# Tuning a minibinder for a DUF4265 protein

The target is a DUF4265 domain-containing protein from Bacteroidota.

Target sequence: MTNNWEEIKWIFEPDGTLRDIYVENVDIEDWKILIDHLNANHIVKYGPSDDNQIINKIDKNYLIQLLTDVTGKLELKTVAIIIDDIIINTHFFTINEIEFDIEPEEISSVEDYEKVLSFMNEISQVLNKQLILTGENQIQFPLVRIEFSKNLIEALTKKDAEKLWK

Starting binder: MKVKPSHARFVVKRLSRELKFILLKMEDHGDWFRYLVEDADTGEEYYIDVAREGDKLIAKVIDEDGNVTEYEFPAF

Predicted complex (target, then binder):
Amino acid sequence: MTNNWEEIKWIFEPDGTLRDIYVENVDIEDWKILIDHLNANHIVKYGPSDDNQIINKIDKNYLIQLLTDVTGKLELKTVAIIIDDIIINTHFFTINEIEFDIEPEEISSVEDYEKVLSFMNEISQVLNKQLILTGENQIQFPLVRIEFSKNLIEALTKKDAEKLWK
Amino acid sequence: MKVKPSHARFVVKRLSRELKFILLKMEDHGDWFRYLVEDADTGEEYYIDVAREGDKLIAKVIDEDGNVTEYEFPAF
């Protein structure tokens, strides 16, 4: 299906919330692969950085400790992945789910959308898993699905969403 | 010290894994943030207020009756 920006731009209309991107059914080895990939292939900001430094490499060992920490007392970290004017954040909530988020306000053109799709497809290839894009914290309602190994790229059009609402 | 929007969102997203809610709306109050959420099982709407207090991020979950439950997180 050709993704006509006009038919799917509703997904990114600003509403004060983020859009989430999920990879489910992952384990710690998938996280290690992701972190290595990001360090090798992307401009990243790992933080919080101190006031006078931008840290462009992710501390993999610390993040693995954070993901396995049962105490909740380790200092929180986040990773921002910089793709031109688009910032894709990832957080380290749990071992069995990789989650990213984006600001819908940053996705204002088909070109911006294609950058998000390209990132999702790239991660799908690297992890060999399906990715979905959803509203914030709405994993049960995929709006975009990408799976590299199946040549799957699907986005819910406004017309199709309206049919689901009956 | 002020809480950054991204840090407040992190706290709310981390809480959602324990409380099972959907985020409906965010209100920016400058030094703190209010989130309107909906319980994923019951549909009950309630607020989560996030602010920074020293080295901690404090989330106040405020139910329909006005009862407050506090959660603490290490600050960024």

All structures and outcomes here are computed predictions, untested by experiment.

## Lys4Ser and Ser6Ala

Neither the binder's loop residue Lys4 nor its helix residue Ser6 steadily touches the target. What happens when both are shortened?

Predicted binding is weaker than for the starting design, which remains the baseline. The candidate cannot be placed reliably on the target, and the original contacts do not explain why.

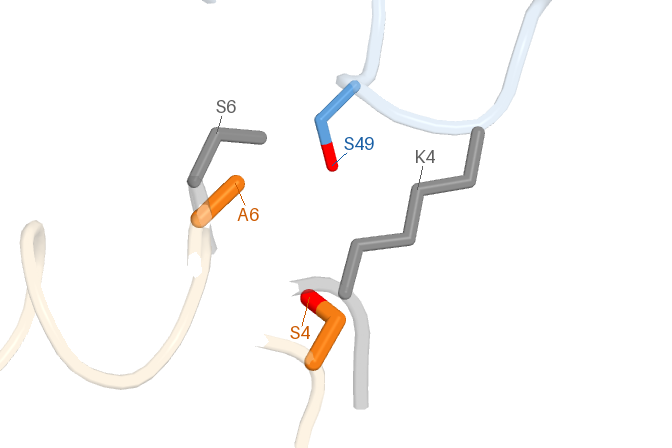
Lys4Ser and Ser6Ala near target Ser49, with old side chains gray, new ones orange and target residues blue. Throughout, dashed lines are the polar contacts of just the one model drawn; the text follows the consensus of the predictions, so the two can differ.

## Arg9Glu and Phe21Val

The binder's helical Arg9 touches target Leu18 and forms a salt bridge with Glu103, while its strand residue Phe21 makes a backbone hydrogen bond to target Asn137. How do glutamate and valine compare?

The pair is predicted to diminish binding and is dropped. Its placement is uncertain. Glu9 may repel target Glu103, though Val21 could also contribute.

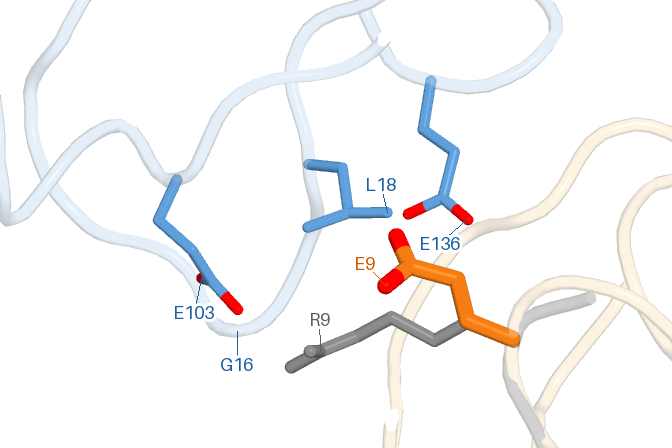
Arg9Glu overlaid on the baseline pose, near target Leu18 and Glu103.

## Arg9Met and Ile22Val

Binder Arg9 pairs with target Glu103, and Ile22, on the binder's first strand, rests against target Gln138. Can methionine and valine stand in?

Predicted binding is weaker, so the baseline holds. No dependable arrangement emerges. Methionine is long but cannot form a salt bridge, a plausible cost that cannot be separated from shortening Ile22.

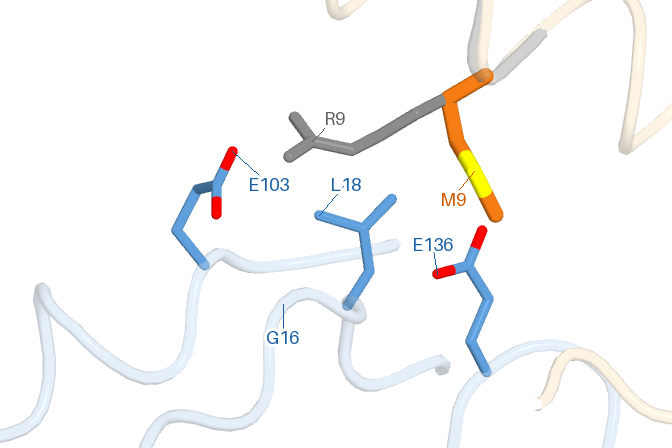
Arg9Met overlaid on the baseline pose, near target Leu18 and Glu103.

## Arg9Asn and Phe76Tyr

Binder Arg9 reaches target Leu18 and Glu103, and the binder's terminal Phe76 touches target Pro48 and Leu76. What do asparagine and tyrosine bring?

They are predicted to diminish binding and are discarded. The binding geometry is unresolved. Short, neutral asparagine probably cannot replace the charge pairing, and tyrosine's part is unknown.

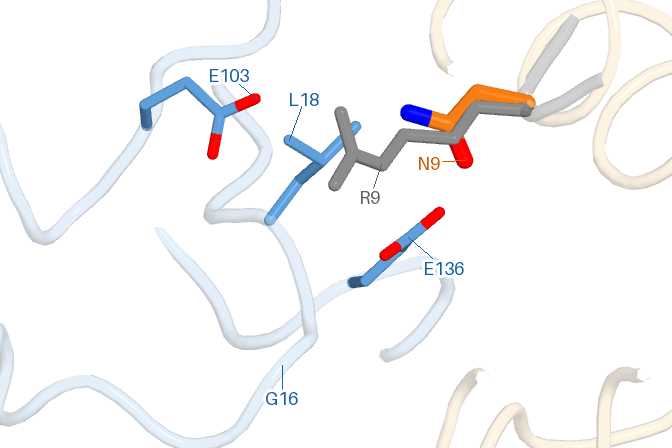
Arg9Asn overlaid on the baseline pose, near target Leu18 and Glu103.

## Phe10Tyr and Lys13Asp

In the binder's helix, Phe10 lies against target Leu76, His91 and Phe93. Binder Lys13 touches target Phe93 and forms salt bridges with Asp20, Glu99 and Asp101. What follows from adding a hydroxyl to one and reversing the other's charge?

Predicted binding is weaker, leaving the baseline unchanged. The model finds no trustworthy placement. An aspartate facing clustered acids is the likelier cause, although both replacements arrive together.

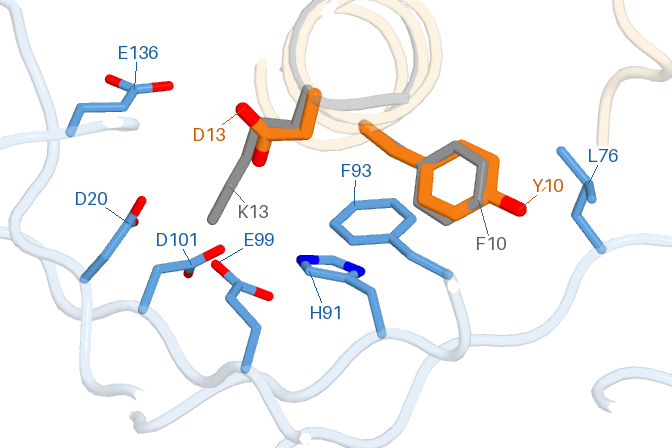
Phe10Tyr and Lys13Asp overlaid on the baseline pose, near target Asp20, Phe93, Glu99 and Asp101.

## Arg9Trp and Phe76Trp

Binder Arg9 meets target Leu18 and Glu103, and binder Phe76 meets target Pro48 and Leu76. How does tryptophan fare at both sites?

This candidate is predicted to diminish binding and is set aside. Its position is unclear. Lost charge at binder position 9, or added bulk at either site, could be responsible.

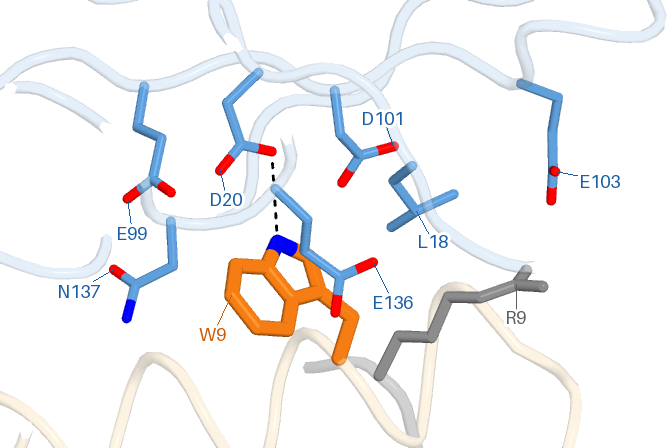
Arg9Trp near target Leu18, Asp101 and Glu103.

## Phe10Asn and Lys13Trp

Binder Phe10 covers target Leu76, His91 and Phe93, while binder Lys13 engages the target's acidic cluster. What if position 10 turns polar and position 13 aromatic?

Predicted binding is weaker, and the starting design stays. No convincing complex forms in the model. Asparagine offers little nonpolar surface and tryptophan no positive charge, so both may be mismatched.

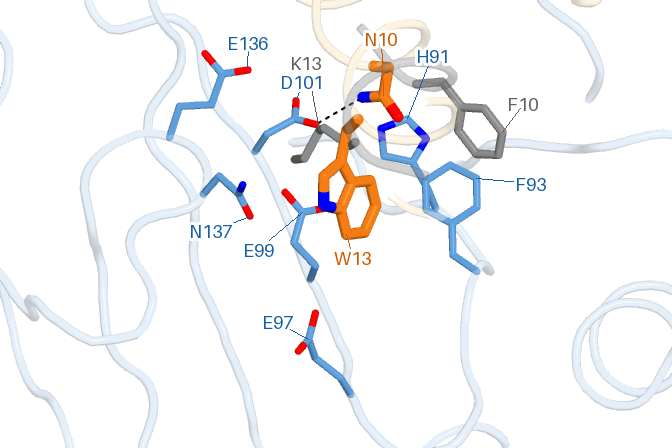
Phe10Asn and Lys13Trp near target His91, Phe93, Glu99 and Asp101.

## Ser16Leu and Leu23Ala

The binder's helical Ser16 hydrogen-bonds to target Asn137, and its strand residue Leu23 touches target Glu136. What comes of enlarging the first and trimming the second?

Predicted binding is much stronger, and this candidate becomes the baseline. Leu16 nestles against target Glu136 and Asn137, with a backbone hydrogen bond to Asn137. Ala23 touches target Thr17 and Glu136, pairs backbones with Glu136 and makes a backbone hydrogen bond to Gln138.

Elsewhere, binder Met26 pairs backbones with target Asp15, Phe10 gains target Ser49, and Lys13 gains target His91, while Phe76 leaves target Leu76. Leucine may fill a gap as alanine lets the strand approach, but this candidate cannot divide the credit.

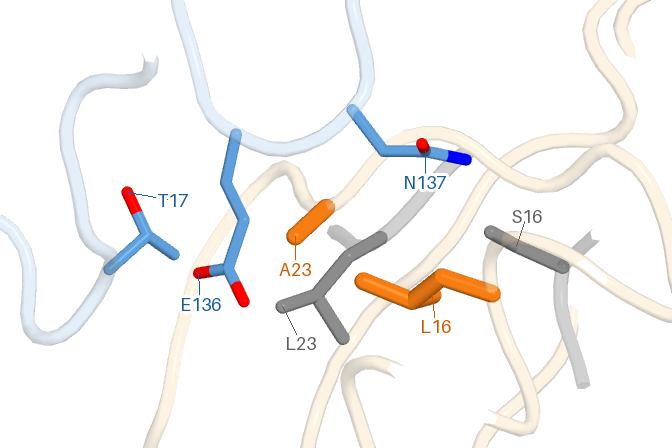
Ser16Leu and Leu23Ala near target Thr17, Glu136 and Asn137.

## Phe10Tyr

Binder Phe10 now touches target Ser49, Leu76, His91 and Phe93. What does a hydroxyl do on its own?

Predicted binding is essentially unchanged, and the baseline keeps phenylalanine. Tyrosine meets the same residues, suggesting that the ring matters most. This also points toward Lys13Asp in the earlier pair, although the baseline then differed.

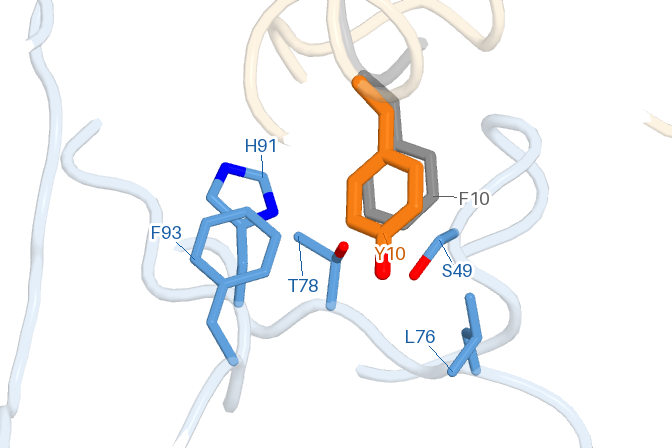
Phe10Tyr near target Ser49, Leu76, His91 and Phe93.

## Arg9Phe and Phe76Leu

Besides meeting target Leu18 and Glu103, binder Arg9 now hydrogen-bonds to the target's Gly16 backbone. Binder Phe76 only grazes target Asp50. How do two nonpolar replacements perform?

They are predicted to diminish binding sharply and are not kept. The placement becomes unreliable. With Phe76 contributing so little contact, losing arginine's polar interactions seems the more probable cause.

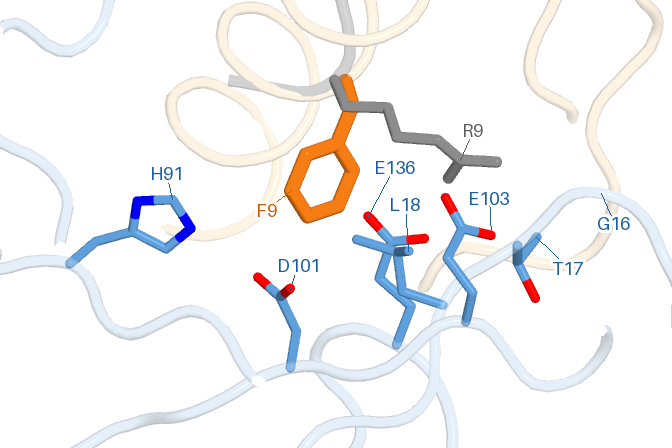
Arg9Phe overlaid on the baseline pose, near target Gly16, Leu18 and Glu103.

## Leu16Ser

Binder Leu16 sits against target Glu136 and Asn137. What happens if serine returns while Ala23 stays?

Predicted binding is much weaker, so leucine remains. Ser16 merely brushes target Asn137. Binder Arg9 loses its bond to target Gly16, and Phe10 loses target Ser49 and His91, although binder Tyr35 gains a hydrogen bond to target Glu136. Leucine therefore matters in this background, perhaps by seating the whole helix.

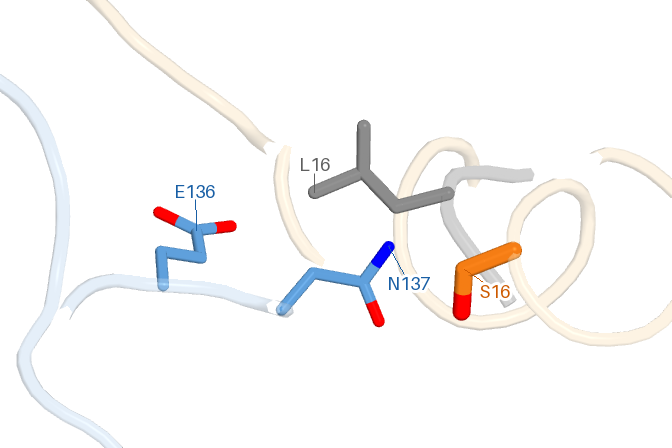
Leu16Ser near target Glu136 and Asn137.

## Ser6Ala

The binder's Ser6, early in the helix, has no lasting target contact. What does alanine do here without Lys4Ser?

It is predicted to boost binding and joins the baseline. Ala6 makes no steady contact either, so contacts do not explain the gain. Alanine's preference for helices may help. The earlier pair's result could reflect Lys4Ser or the different background.

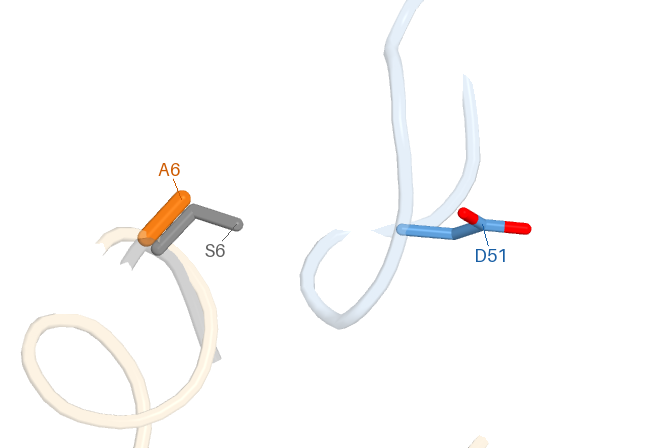
Ser6Ala near target Asp51.

## Pro5Arg and Phe76Arg

Binder Pro5, at the start of the helix, has no steady target contact, and binder Phe76 skims target Asp50. What is the effect of arginine at both?

Predicted binding is stronger, and both replacements enter the baseline. Arg5 forms salt bridges with target Glu103 and Glu105, whereas Arg76 finds no regular partner. The bridges are a plausible explanation, but neither replacement is tested alone, and extra positive charge may generally suit this acidic target.

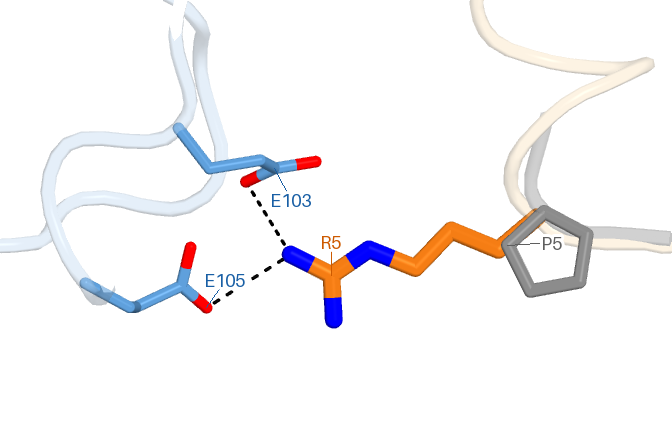
Pro5Arg near target Glu103 and Glu105.

## Arg9Tyr

Binder Arg9 still contacts the target's Gly16 backbone, Leu18 and Glu103. With Arg5 also reaching Glu103, can tyrosine take over?

This replacement is predicted to diminish binding greatly, and arginine stays. Tyr9 preserves the Gly16 hydrogen bond and the Leu18 contact but loses the salt bridge. Positive charge thus appears important here, consistent with every other replacement at this position.

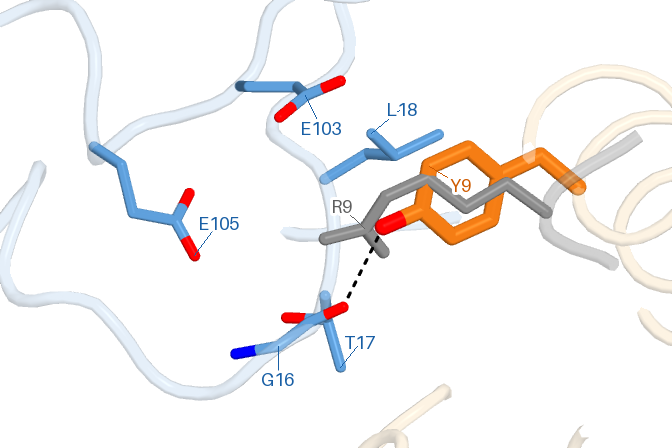
Arg9Tyr near target Gly16, Leu18 and Glu103.

## Lys4His and Arg17Phe

Binder Lys4 now forms a salt bridge with target Asp51. The binder's helical Arg17 touches target Phe93 and bridges to Glu97. How do histidine and phenylalanine compare?

Predicted binding is weaker, and neither is retained. His4 only just reaches target Asp51. Phe17 lies against target Phe93 and Thr94, and binder His7 gains a hydrogen bond to target Ser49. These additions apparently cannot offset the lost salt bridges, whose separate values are unknown.

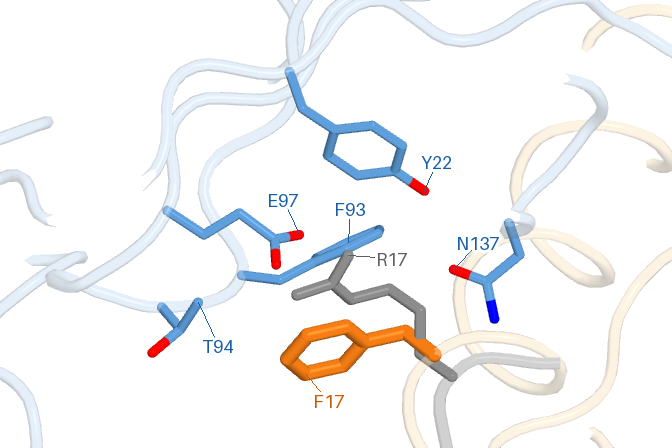
Arg17Phe near target Phe93, Thr94 and Glu97.

## Arg9Tyr and Ile22Thr

Binder Arg9 meets target Gly16, Leu18 and Glu103, while binder Ile22 rests on target Gln138. What happens when threonine accompanies tyrosine?

Predicted binding is far weaker, and the baseline stands. Tyr9 again lacks the salt bridge, Thr22 still touches target Gln138, and binder Arg14 loses target Leu76. Arg9Tyr alone is costly enough that threonine's effect remains unclear.

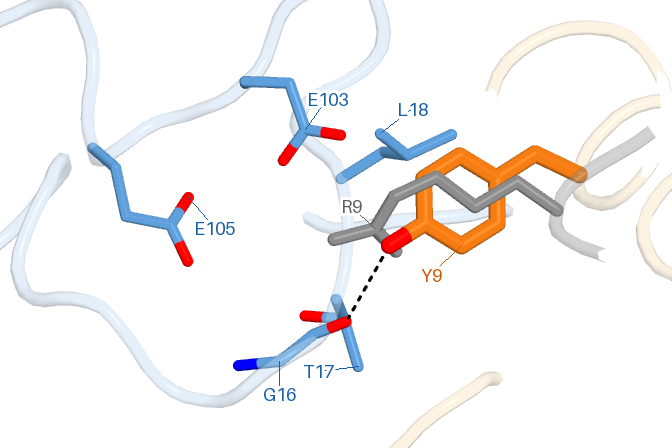
Arg9Tyr near target Gly16, Leu18 and Glu103.

## The resulting design

The best design carries Pro5Arg, Ser6Ala, Ser16Leu, Leu23Ala and Phe76Arg. Its interface is modelled confidently, and its predicted binding is much stronger than the starting design's.

Final binder: MKVKRAHARFVVKRLLRELKFIALKMEDHGDWFRYLVEDADTGEEYYIDVAREGDKLIAKVIDEDGNVTEYEFPAR

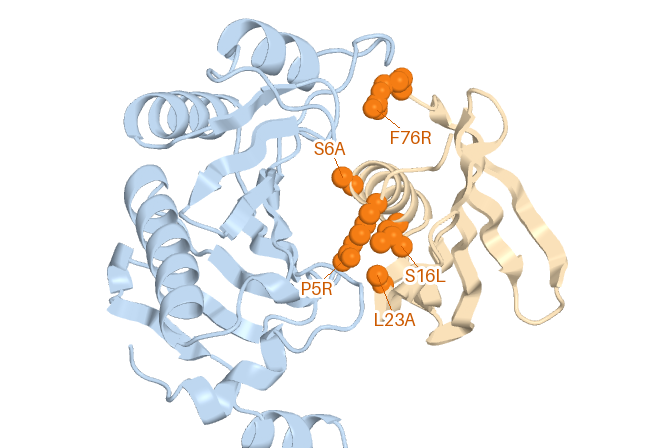
The final complex, with the target pale blue, the binder pale orange and changed side chains as orange spheres.

## What this target wants

The predictions favor a positively charged binder helix facing the target's acids: Arg9 for Glu103, Lys13 for Asp20, Glu99 and Asp101, and Arg17 for Glu97. Binder Lys4 and Arg5 extend this pattern to target Asp51, Glu103 and Glu105. Only Arg9's contribution is tested in isolation.

They also favor phenylalanine or tyrosine at binder position 10, against target Leu76, His91 and Phe93, along with leucine at 16 and alanine at 6. Alanine at 23, adopted together with Leu16, suits a strand that bonds through its backbone to target Glu136 and Gln138. Binder position 76 needs no steady contact.

The predictions argue against shrinking Leu16 to serine, and against putting acidic or neutral side chains where the binder makes salt bridges, above all at position 9.